The binder covers a greasy helical face of its target, a Flavobacterium tissue inhibitor of metalloproteinase, along with the loop that follows and some neighboring strands and loops. It is an 80-residue minibinder that docks through its second and third helices. All structures and binding effects here are computed, and none has been measured.

Target sequence: MKNTIYTLFVLFSLSIFGQTEKFKKDFRIDLLTIEKNTKDTLIGTFTEVYSGNKRIQAKCCSDFNGIDIFYLNPKDIVDNTIYMKFYARKCKPFKKKFIIKSDLKTTIYLSYGKTDYNTKKDDFLMMFKMLNIERDTFKCGTVD

Starting binder: SAQKEMDLIRWLLANHPIETEYDQDFHQVLRAILKQLQEAEGIESEGKRAQTQQFLKNVFIYALRTIFGEEGEPYVAMIQ

Structure prediction before any mutation:
């Protein structure tokens, strides 16, 4: 009975091991986002991840303590290269290139200044970006 | 499952009046979220589907809080 159980377990393990040999693990990216001068932890950030010409991941709007975690599938990454775009209220948009060969832990410094996302009234413009849609131009056309 | 979100969105589209430009923006956001939630139901990967649904839920909560402020919290509670 014990020998039969060990034999089945070994055969099962070998099958599982053969399947998993070709599986690549997701890259984990841990980001801390702070304002450069004040050292404020920035909450409510929107982050986009691009590889090639494609947005492969986006993350929004969480109340987080300045730490955000991304899991990126290697199949979505072109030439081990990603571009991350960062948006936070009152902050200048920031873009950074990363060469991803392994897990990454880093701090992103944003700066207050001219921004696409300044006040709560800009909130809908950011939502259009999050949803990857364009605002209805008829409203804008009548105001000009 | 995103059924609660979609049901509430449909109700808001039918019942929330358009009085300001921000109401028009709110309706546009709701229509886009509804469409993308419907499309997400067709995602075969359960993990990818859930991730997409959670992202769209977060944007919906953001929209509710933007248009209603503190008075949006009962709607947020309905879908949490």

Each variant is built from and compared with the reference, the best design so far. Mutations are always in the binder, and the partners they touch belong to the target.

## Variant 1

Problem: Ile33 rests on target Leu131, while Arg65 has no lasting partner. What does I33V/R65Q do?

Solution: It is predicted to be harmless but no gain, so the reference stays. Val33 still reaches Leu131 and Gln65 remains free, suggesting that little changes at the interface.

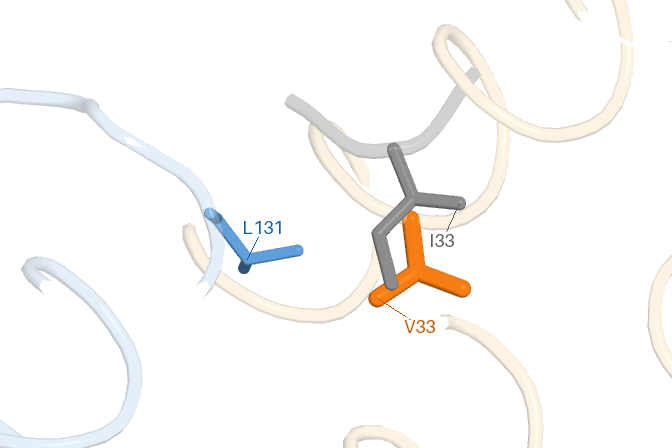
I33V beside target Leu131, with the old side chain gray, the new one orange and target residues blue. In every panel, a dashed line is a polar contact in that particular model; the text goes by what most predictions agree on, which may be fewer bonds.

## Variant 2

Problem: Phe26 touches target Phe124, Ala63 touches Met127, and Thr66 meets both plus Asp123. How does F26I/A63K/T66I fare?

Solution: It is expected to reduce affinity sharply, and no reliable bound structure emerges. A long, charged lysine may fit poorly where alanine meets Met127, though the other mutations could share the blame.

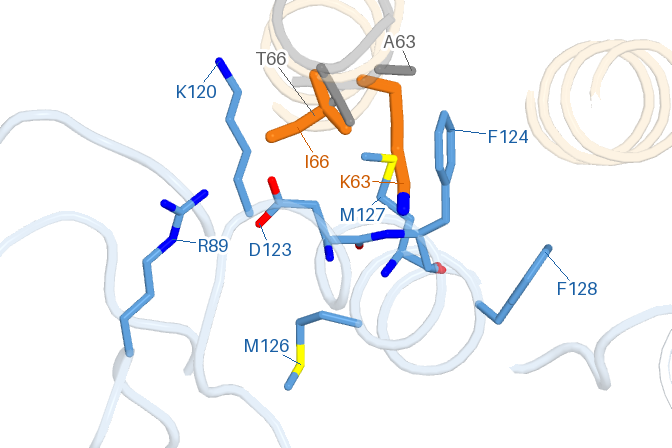
T66I and A63K overlaid on the reference pose, near target Asp123, Phe124 and Met127.

## Variant 3

Problem: Tyr22 touches target Phe124, and Gln36 hydrogen-bonds to the Leu131 backbone. Tyr62 lies against Cys61, Asp123, Met127 and Met130, hydrogen-bonding to Tyr117 and Asp123. What follows from Y22I/Q36W/Y62A?

Solution: Predicted affinity holds steady, and the reference stands. Ile22 spreads over Lys120, Lys121 and Phe124, Trp36 leans on Leu131, and Ala62 only grazes Met127. Either the tyrosine at 62 is dispensable or the new packing offsets its loss.

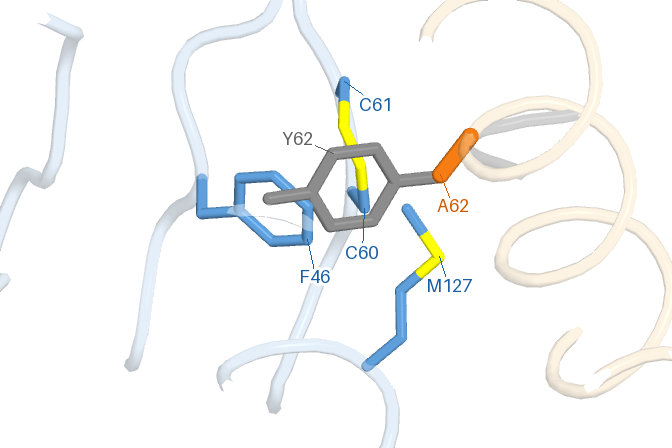
Y62A, with the old binder overlaid on the new pose, near target Phe46, Cys60, Cys61 and Met127.

## Variant 4

Problem: Val29 nestles among target Phe124, Met127, Phe128 and Leu131. Gln51 brushes Gln57, and Phe55 covers Ala58, Cys60 and Met130. What about V29T/Q51R/F55I?

Solution: The combination is predicted to be harmful, and its docking is uncertain. Threonine would bring a hydroxyl into an oily pocket, and losing the ring at 55 may also cost packing.

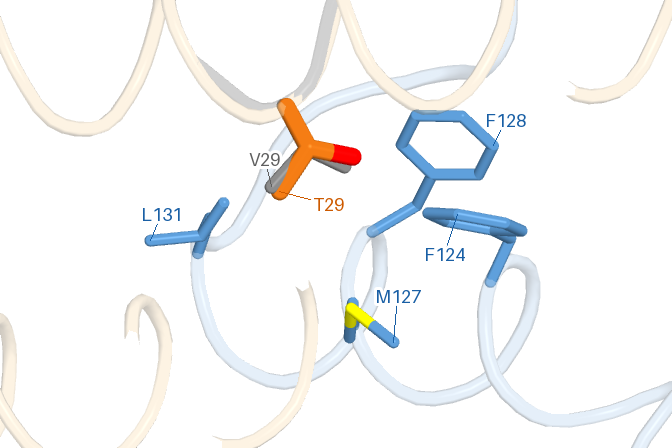
V29T overlaid on the reference pose, among target Phe124, Met127, Phe128 and Leu131.

## Variant 5

Problem: Val29 occupies that same pocket, and nearby Ala32 touches target Ile133. How does V29L/A32I compare?

Solution: A large drop in affinity is expected, with no dependable pose. Both residues stay hydrophobic, so shape is the likelier problem: leucine branches farther from the backbone than valine, and isoleucine needs more room than alanine.

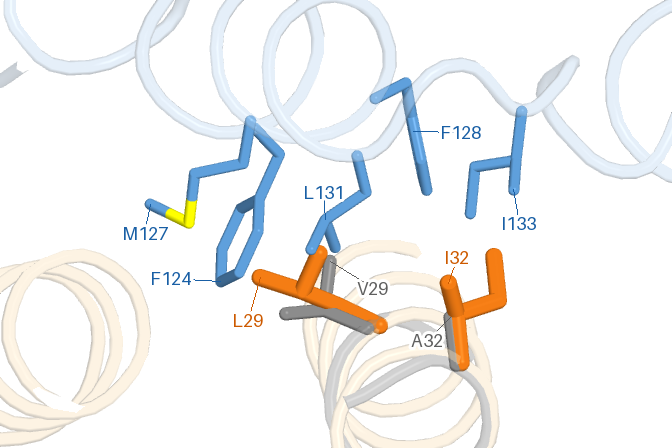
V29L and A32I overlaid on the reference pose, near target Phe128, Leu131 and Ile133.

## Variant 6

Problem: Leu56 skims target Leu131, and Thr66 sits against Asp123, Phe124 and Met127. What is the effect of L56D/T66E?

Solution: The pair is predicted to be very harmful, leaving the binder without a trustworthy placement. Glu66 could repel Asp123, and both new acids would face hydrophobic surface.

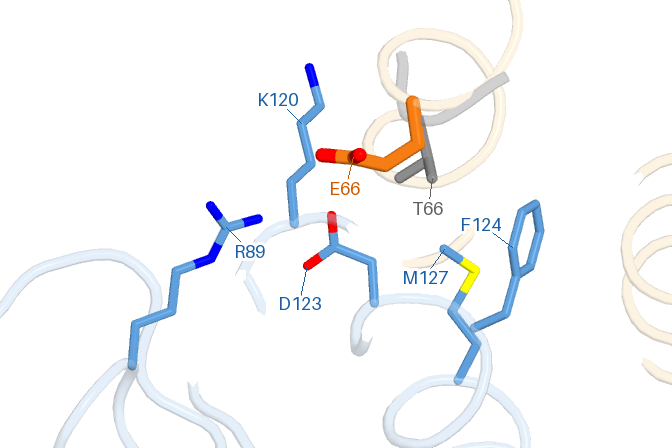
T66E overlaid on the reference pose, near target Asp123, Phe124 and Met127.

## Variant 7

Problem: Tyr62 combines packing with hydrogen bonds to target Tyr117 and Asp123, while Ile67 touches Phe124. What does Y62M/I67L change?

Solution: No real change in affinity is expected, so neither mutation is kept. Met62 lies along Asp123, Met126, Met127 and Met130, and Leu67 retains Phe124. Flexible nonpolar packing seems able to stand in for the tyrosine's hydrogen bonds.

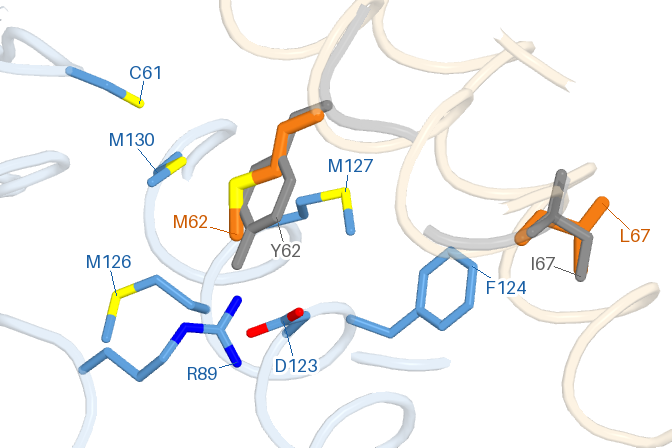
Y62M and I67L near target Asp123, Phe124, Met126, Met127 and Met130.

## Variant 8

Problem: Val29 sits between target Phe124 and Leu131, Gln36 bonds to the Leu131 backbone, and Arg65 has no stable contact. Where does V29N/Q36E/R65G lead?

Solution: It is expected to reduce affinity greatly, and no convincing complex forms. Burying asparagine's polar amide is a plausible cause, although Glu36 also gives up a hydrogen-bond donor and Gly65 may loosen the helix.

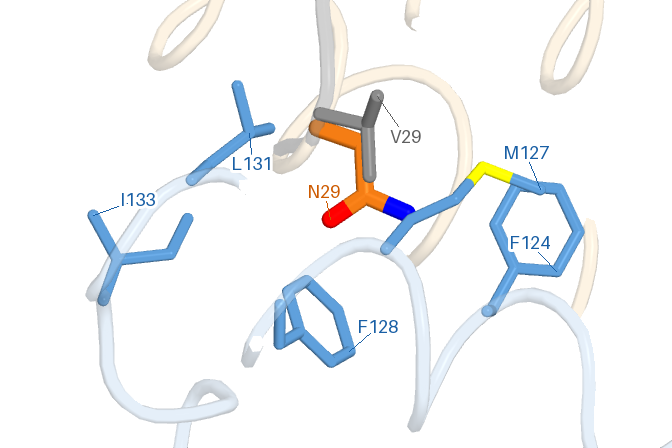
V29N overlaid on the reference pose, among target Phe124, Met127, Phe128 and Leu131.

## Variant 9

Problem: Gln28 lies against target Phe128, Arg135 and Asp136, hydrogen-bonding to the backbone of Glu134 and Asp136. Tyr62 spans Cys61 to Met130. How does Q28R/Y62H do?

Solution: The changes are predicted to be harmless, without displacing the reference. Arg28 touches Phe128 and Ile133 and keeps the Glu134 bond, perhaps enough to hold the loop. His62 retains only Met127.

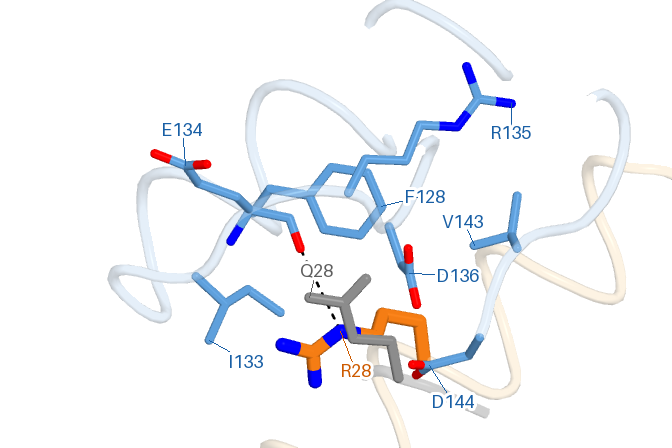
Q28R near target Phe128, Ile133, Glu134, Arg135 and Asp136.

## Variant 10

Problem: Asn58 just reaches target Cys60, and Thr66 meets Asp123, Phe124 and Met127. What comes of N58Y/T66Y?

Solution: Lower affinity is predicted. Tyr58 packs against Cys60 and Cys61, and Tyr66 adds a backbone hydrogen bond to Lys120. However, binder Val59 loses Met127, and binder Tyr62 loses Cys61 and Tyr117, suggesting that the rings push their helix out of position.

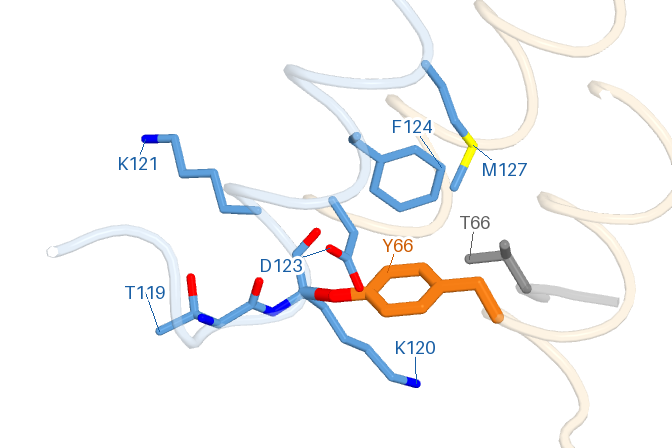
T66Y near target Lys120, Asp123, Phe124 and Met127.

## Variant 11

Problem: Ala32 touches target Ile133, and Phe55 covers Ala58, Cys60 and Met130. How does A32L/F55Y turn out?

Solution: This variant is expected to reduce affinity. Tyr55 gains a hydrogen bond to the Met130 backbone, but Leu32 trades Ile133 for Phe128 and Leu131. Binder Asp25 loses its salt bridge to Arg135 and binder Gln28 its bond to Glu134, so bulk at 32 may disturb the loop.

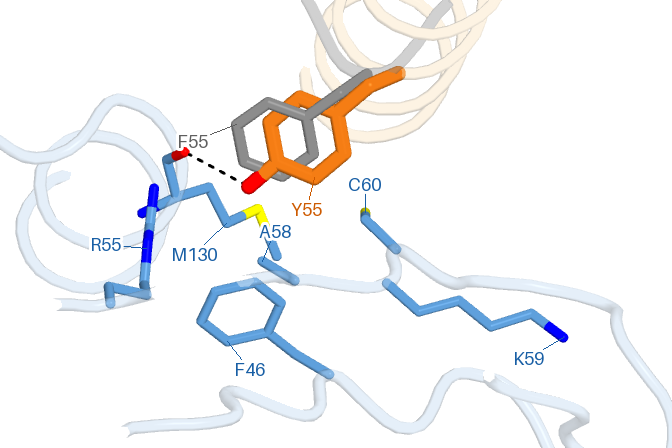
F55Y near target Ala58, Lys59, Cys60 and Met130.

## Variant 12

Problem: Gln28 hydrogen-bonds to the target loop's backbone, and Tyr62 to target Tyr117 and Asp123. What does Q28M/Y62N bring?

Solution: It is predicted to be harmful. Met28 keeps the packing but cannot make glutamine's hydrogen bonds, and Asn62 hardly reaches the target. Because alanine and histidine are tolerated at 62 in other combinations, position 28 is the stronger suspect.

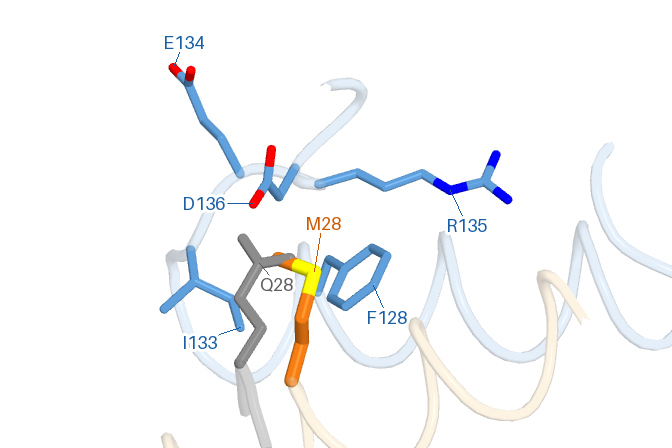
Q28M near target Phe128, Glu134, Arg135 and Asp136.

## Variant 13

Problem: Gln28 reaches the backbone of target Glu134 and Asp136, Ile33 rests on Leu131, and Leu56 grazes it. What happens with Q28N/I33E/L56D?

Solution: Predicted affinity falls steeply, and the binding arrangement is unresolved. The acids would flank hydrophobic Leu131, and asparagine may be too short for the loop.

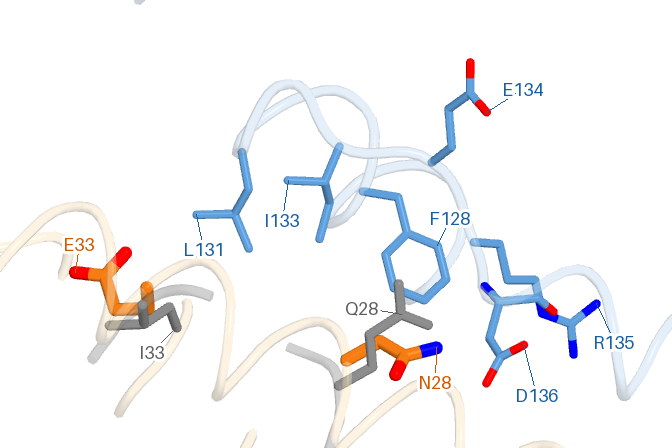
Q28N and I33E overlaid on the reference pose, near target Leu131, Glu134 and Asp136.

## Variant 14

Problem: Val29 touches target Phe124, Met127, Phe128 and Leu131, and Thr66 touches Asp123, Phe124 and Met127. How does V29I/T66V fare?

Solution: It is expected to enhance affinity and becomes the reference. Ile29 packs against Met127, Phe128 and Leu131, while Val66 keeps threonine's partners. Isoleucine adds a carbon while preserving valine's branching near the backbone, and Val66 replaces a hydroxyl with a methyl. Either could improve the nonpolar fit.

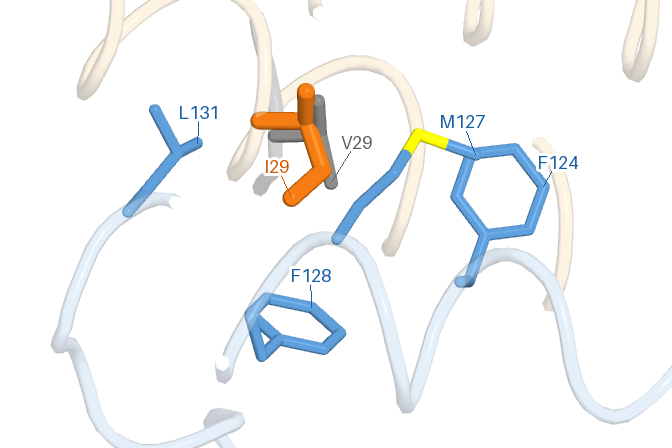
V29I among target Phe124, Met127, Phe128 and Leu131.

## Variant 15

Problem: Gln28 bonds to the target loop's backbone, Val59 touches target Met127, Met130 and Leu131, and Ile67 touches Phe124. What about Q28R/V59T/I67Y?

Solution: The set is predicted to be harmful. Arg28 forms a salt bridge with Asp136 but, unlike in variant 9, keeps no backbone bond. Thr59 loses Met130, and Tyr67 stays on Phe124. The looser hold on the loop or a hydroxyl among the methionines could be responsible.

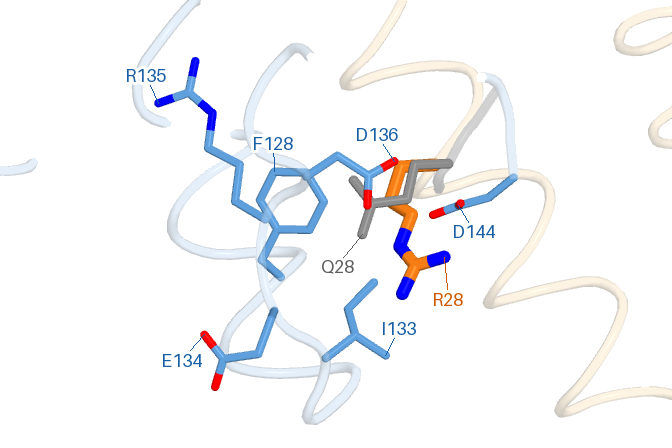
Q28R near target Phe128, Glu134, Arg135 and Asp136.

## Variant 16

Problem: Val59 meets target Met127, Met130 and Leu131, Tyr62 lies between Cys61 and Asp123, and Pro74 has no steady partner. What does V59M/Y62W/P74E do?

Solution: It is predicted to be helpful, and all of its mutations are carried forward. Met59 keeps valine's partners and extends to Phe46 and Cys60. Trp62 lies over Gly44, Phe46, Cys60 and Cys61, and Glu74 stays free. Broader nonpolar coverage probably outweighs the lost hydrogen bonds, including that from binder Gln28 to Glu134.

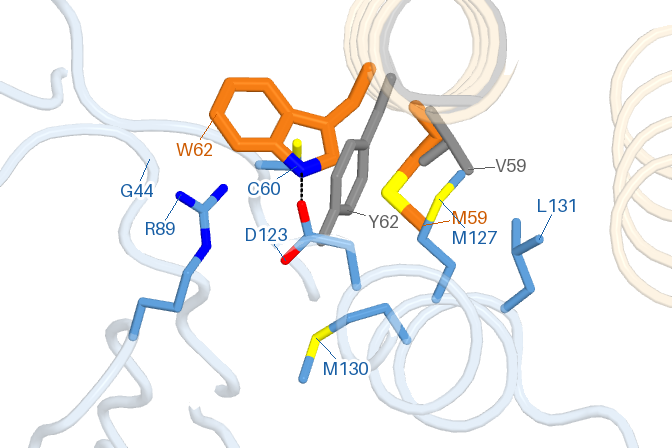
Y62W and V59M near target Gly44, Cys60, Met127, Met130 and Leu131.

## Variant 17

Problem: Gln36 bonds to the backbone of target Leu131, and Val66 now touches Asp123 and Phe124. How does Q36E/V66K compare?

Solution: A large loss of affinity is expected. Glu36 has no lasting contact, and Lys66 pairs with Asp123 but approaches the like charge of Arg89. Repulsion and the cost of shielding lysine from water may outweigh the salt bridge, with Glu36 possibly contributing.

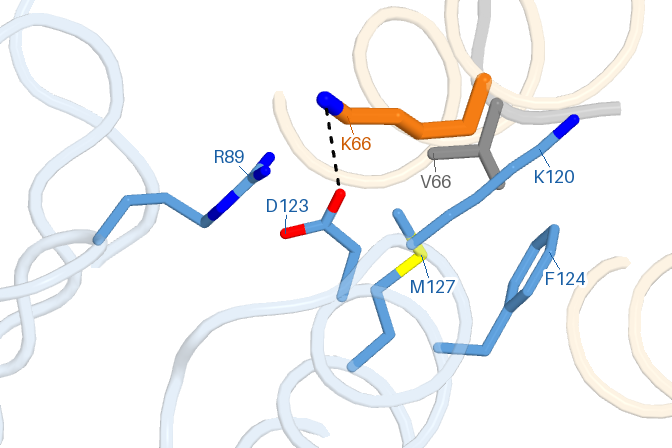
V66K near target Arg89, Asp123 and Phe124.

## Variant 18

Problem: Tyr22 touches target Lys121 and Phe124, and Trp62 covers Gly44, Phe46, Cys60 and Cys61. What follows from Y22D/W62M?

Solution: The pair is expected to enhance affinity and becomes the reference. Asp22 forms a salt bridge with Lys121. Met62 keeps Phe46 and both cysteines while reaching Asp123 and Met127, and the backbone of binder Arg65 bonds to Lys120. Charge pairing and a more adaptable side chain may both help, but their effects are not separated.

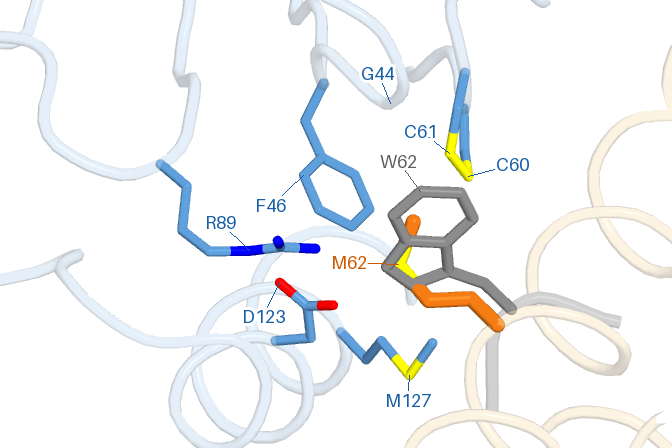
W62M near target Phe46, Cys60, Cys61, Asp123 and Met127.

## What the target wants

The best design is variant 18, which carries Y22D/V29I/V59M/Y62M/T66V/P74E. Its modelled interface is confident, and it is predicted to bind far better than the starting binder.

Final binder: SAQKEMDLIRWLLANHPIETEDDQDFHQILRAILKQLQEAEGIESEGKRAQTQQFLKNMFIMALRVIFGEEGEEYVAMIQ

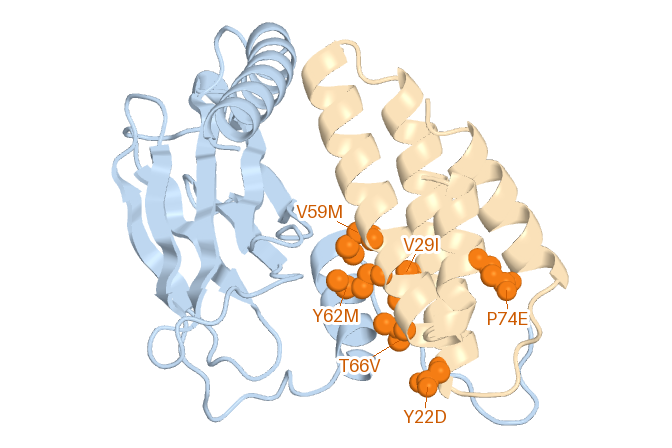
The final complex, with the target pale blue, the binder pale orange and side chains that differ from the start as orange spheres.

The predictions favor a closely fitted hydrophobic center over target Phe124, Met127, Phe128, Met130 and Leu131. On the binder, that means isoleucine or valine at 29, valine at 66, small alanines at 32 and 63, and nonpolar residues at 26, 33, 55 and 67. Methionines at 59 and 62 extend the packing to target Phe46 and Cys60, although 62 accepts a range of side chains.

At the rim, they favor matched polar partners: binder Asp22 with target Lys121, binder Glu21 and Asp25 with target Arg135, and a hydrogen-bond donor at 28, such as glutamine, that reaches the target loop's backbone.

They disfavor polar residues or leucine at 29, bulk at 32, charge at 33, 56, 63 or 66, larger side chains at 66, and glutamate at 36. These mutations all come in combinations, so the individual preferences remain inferences.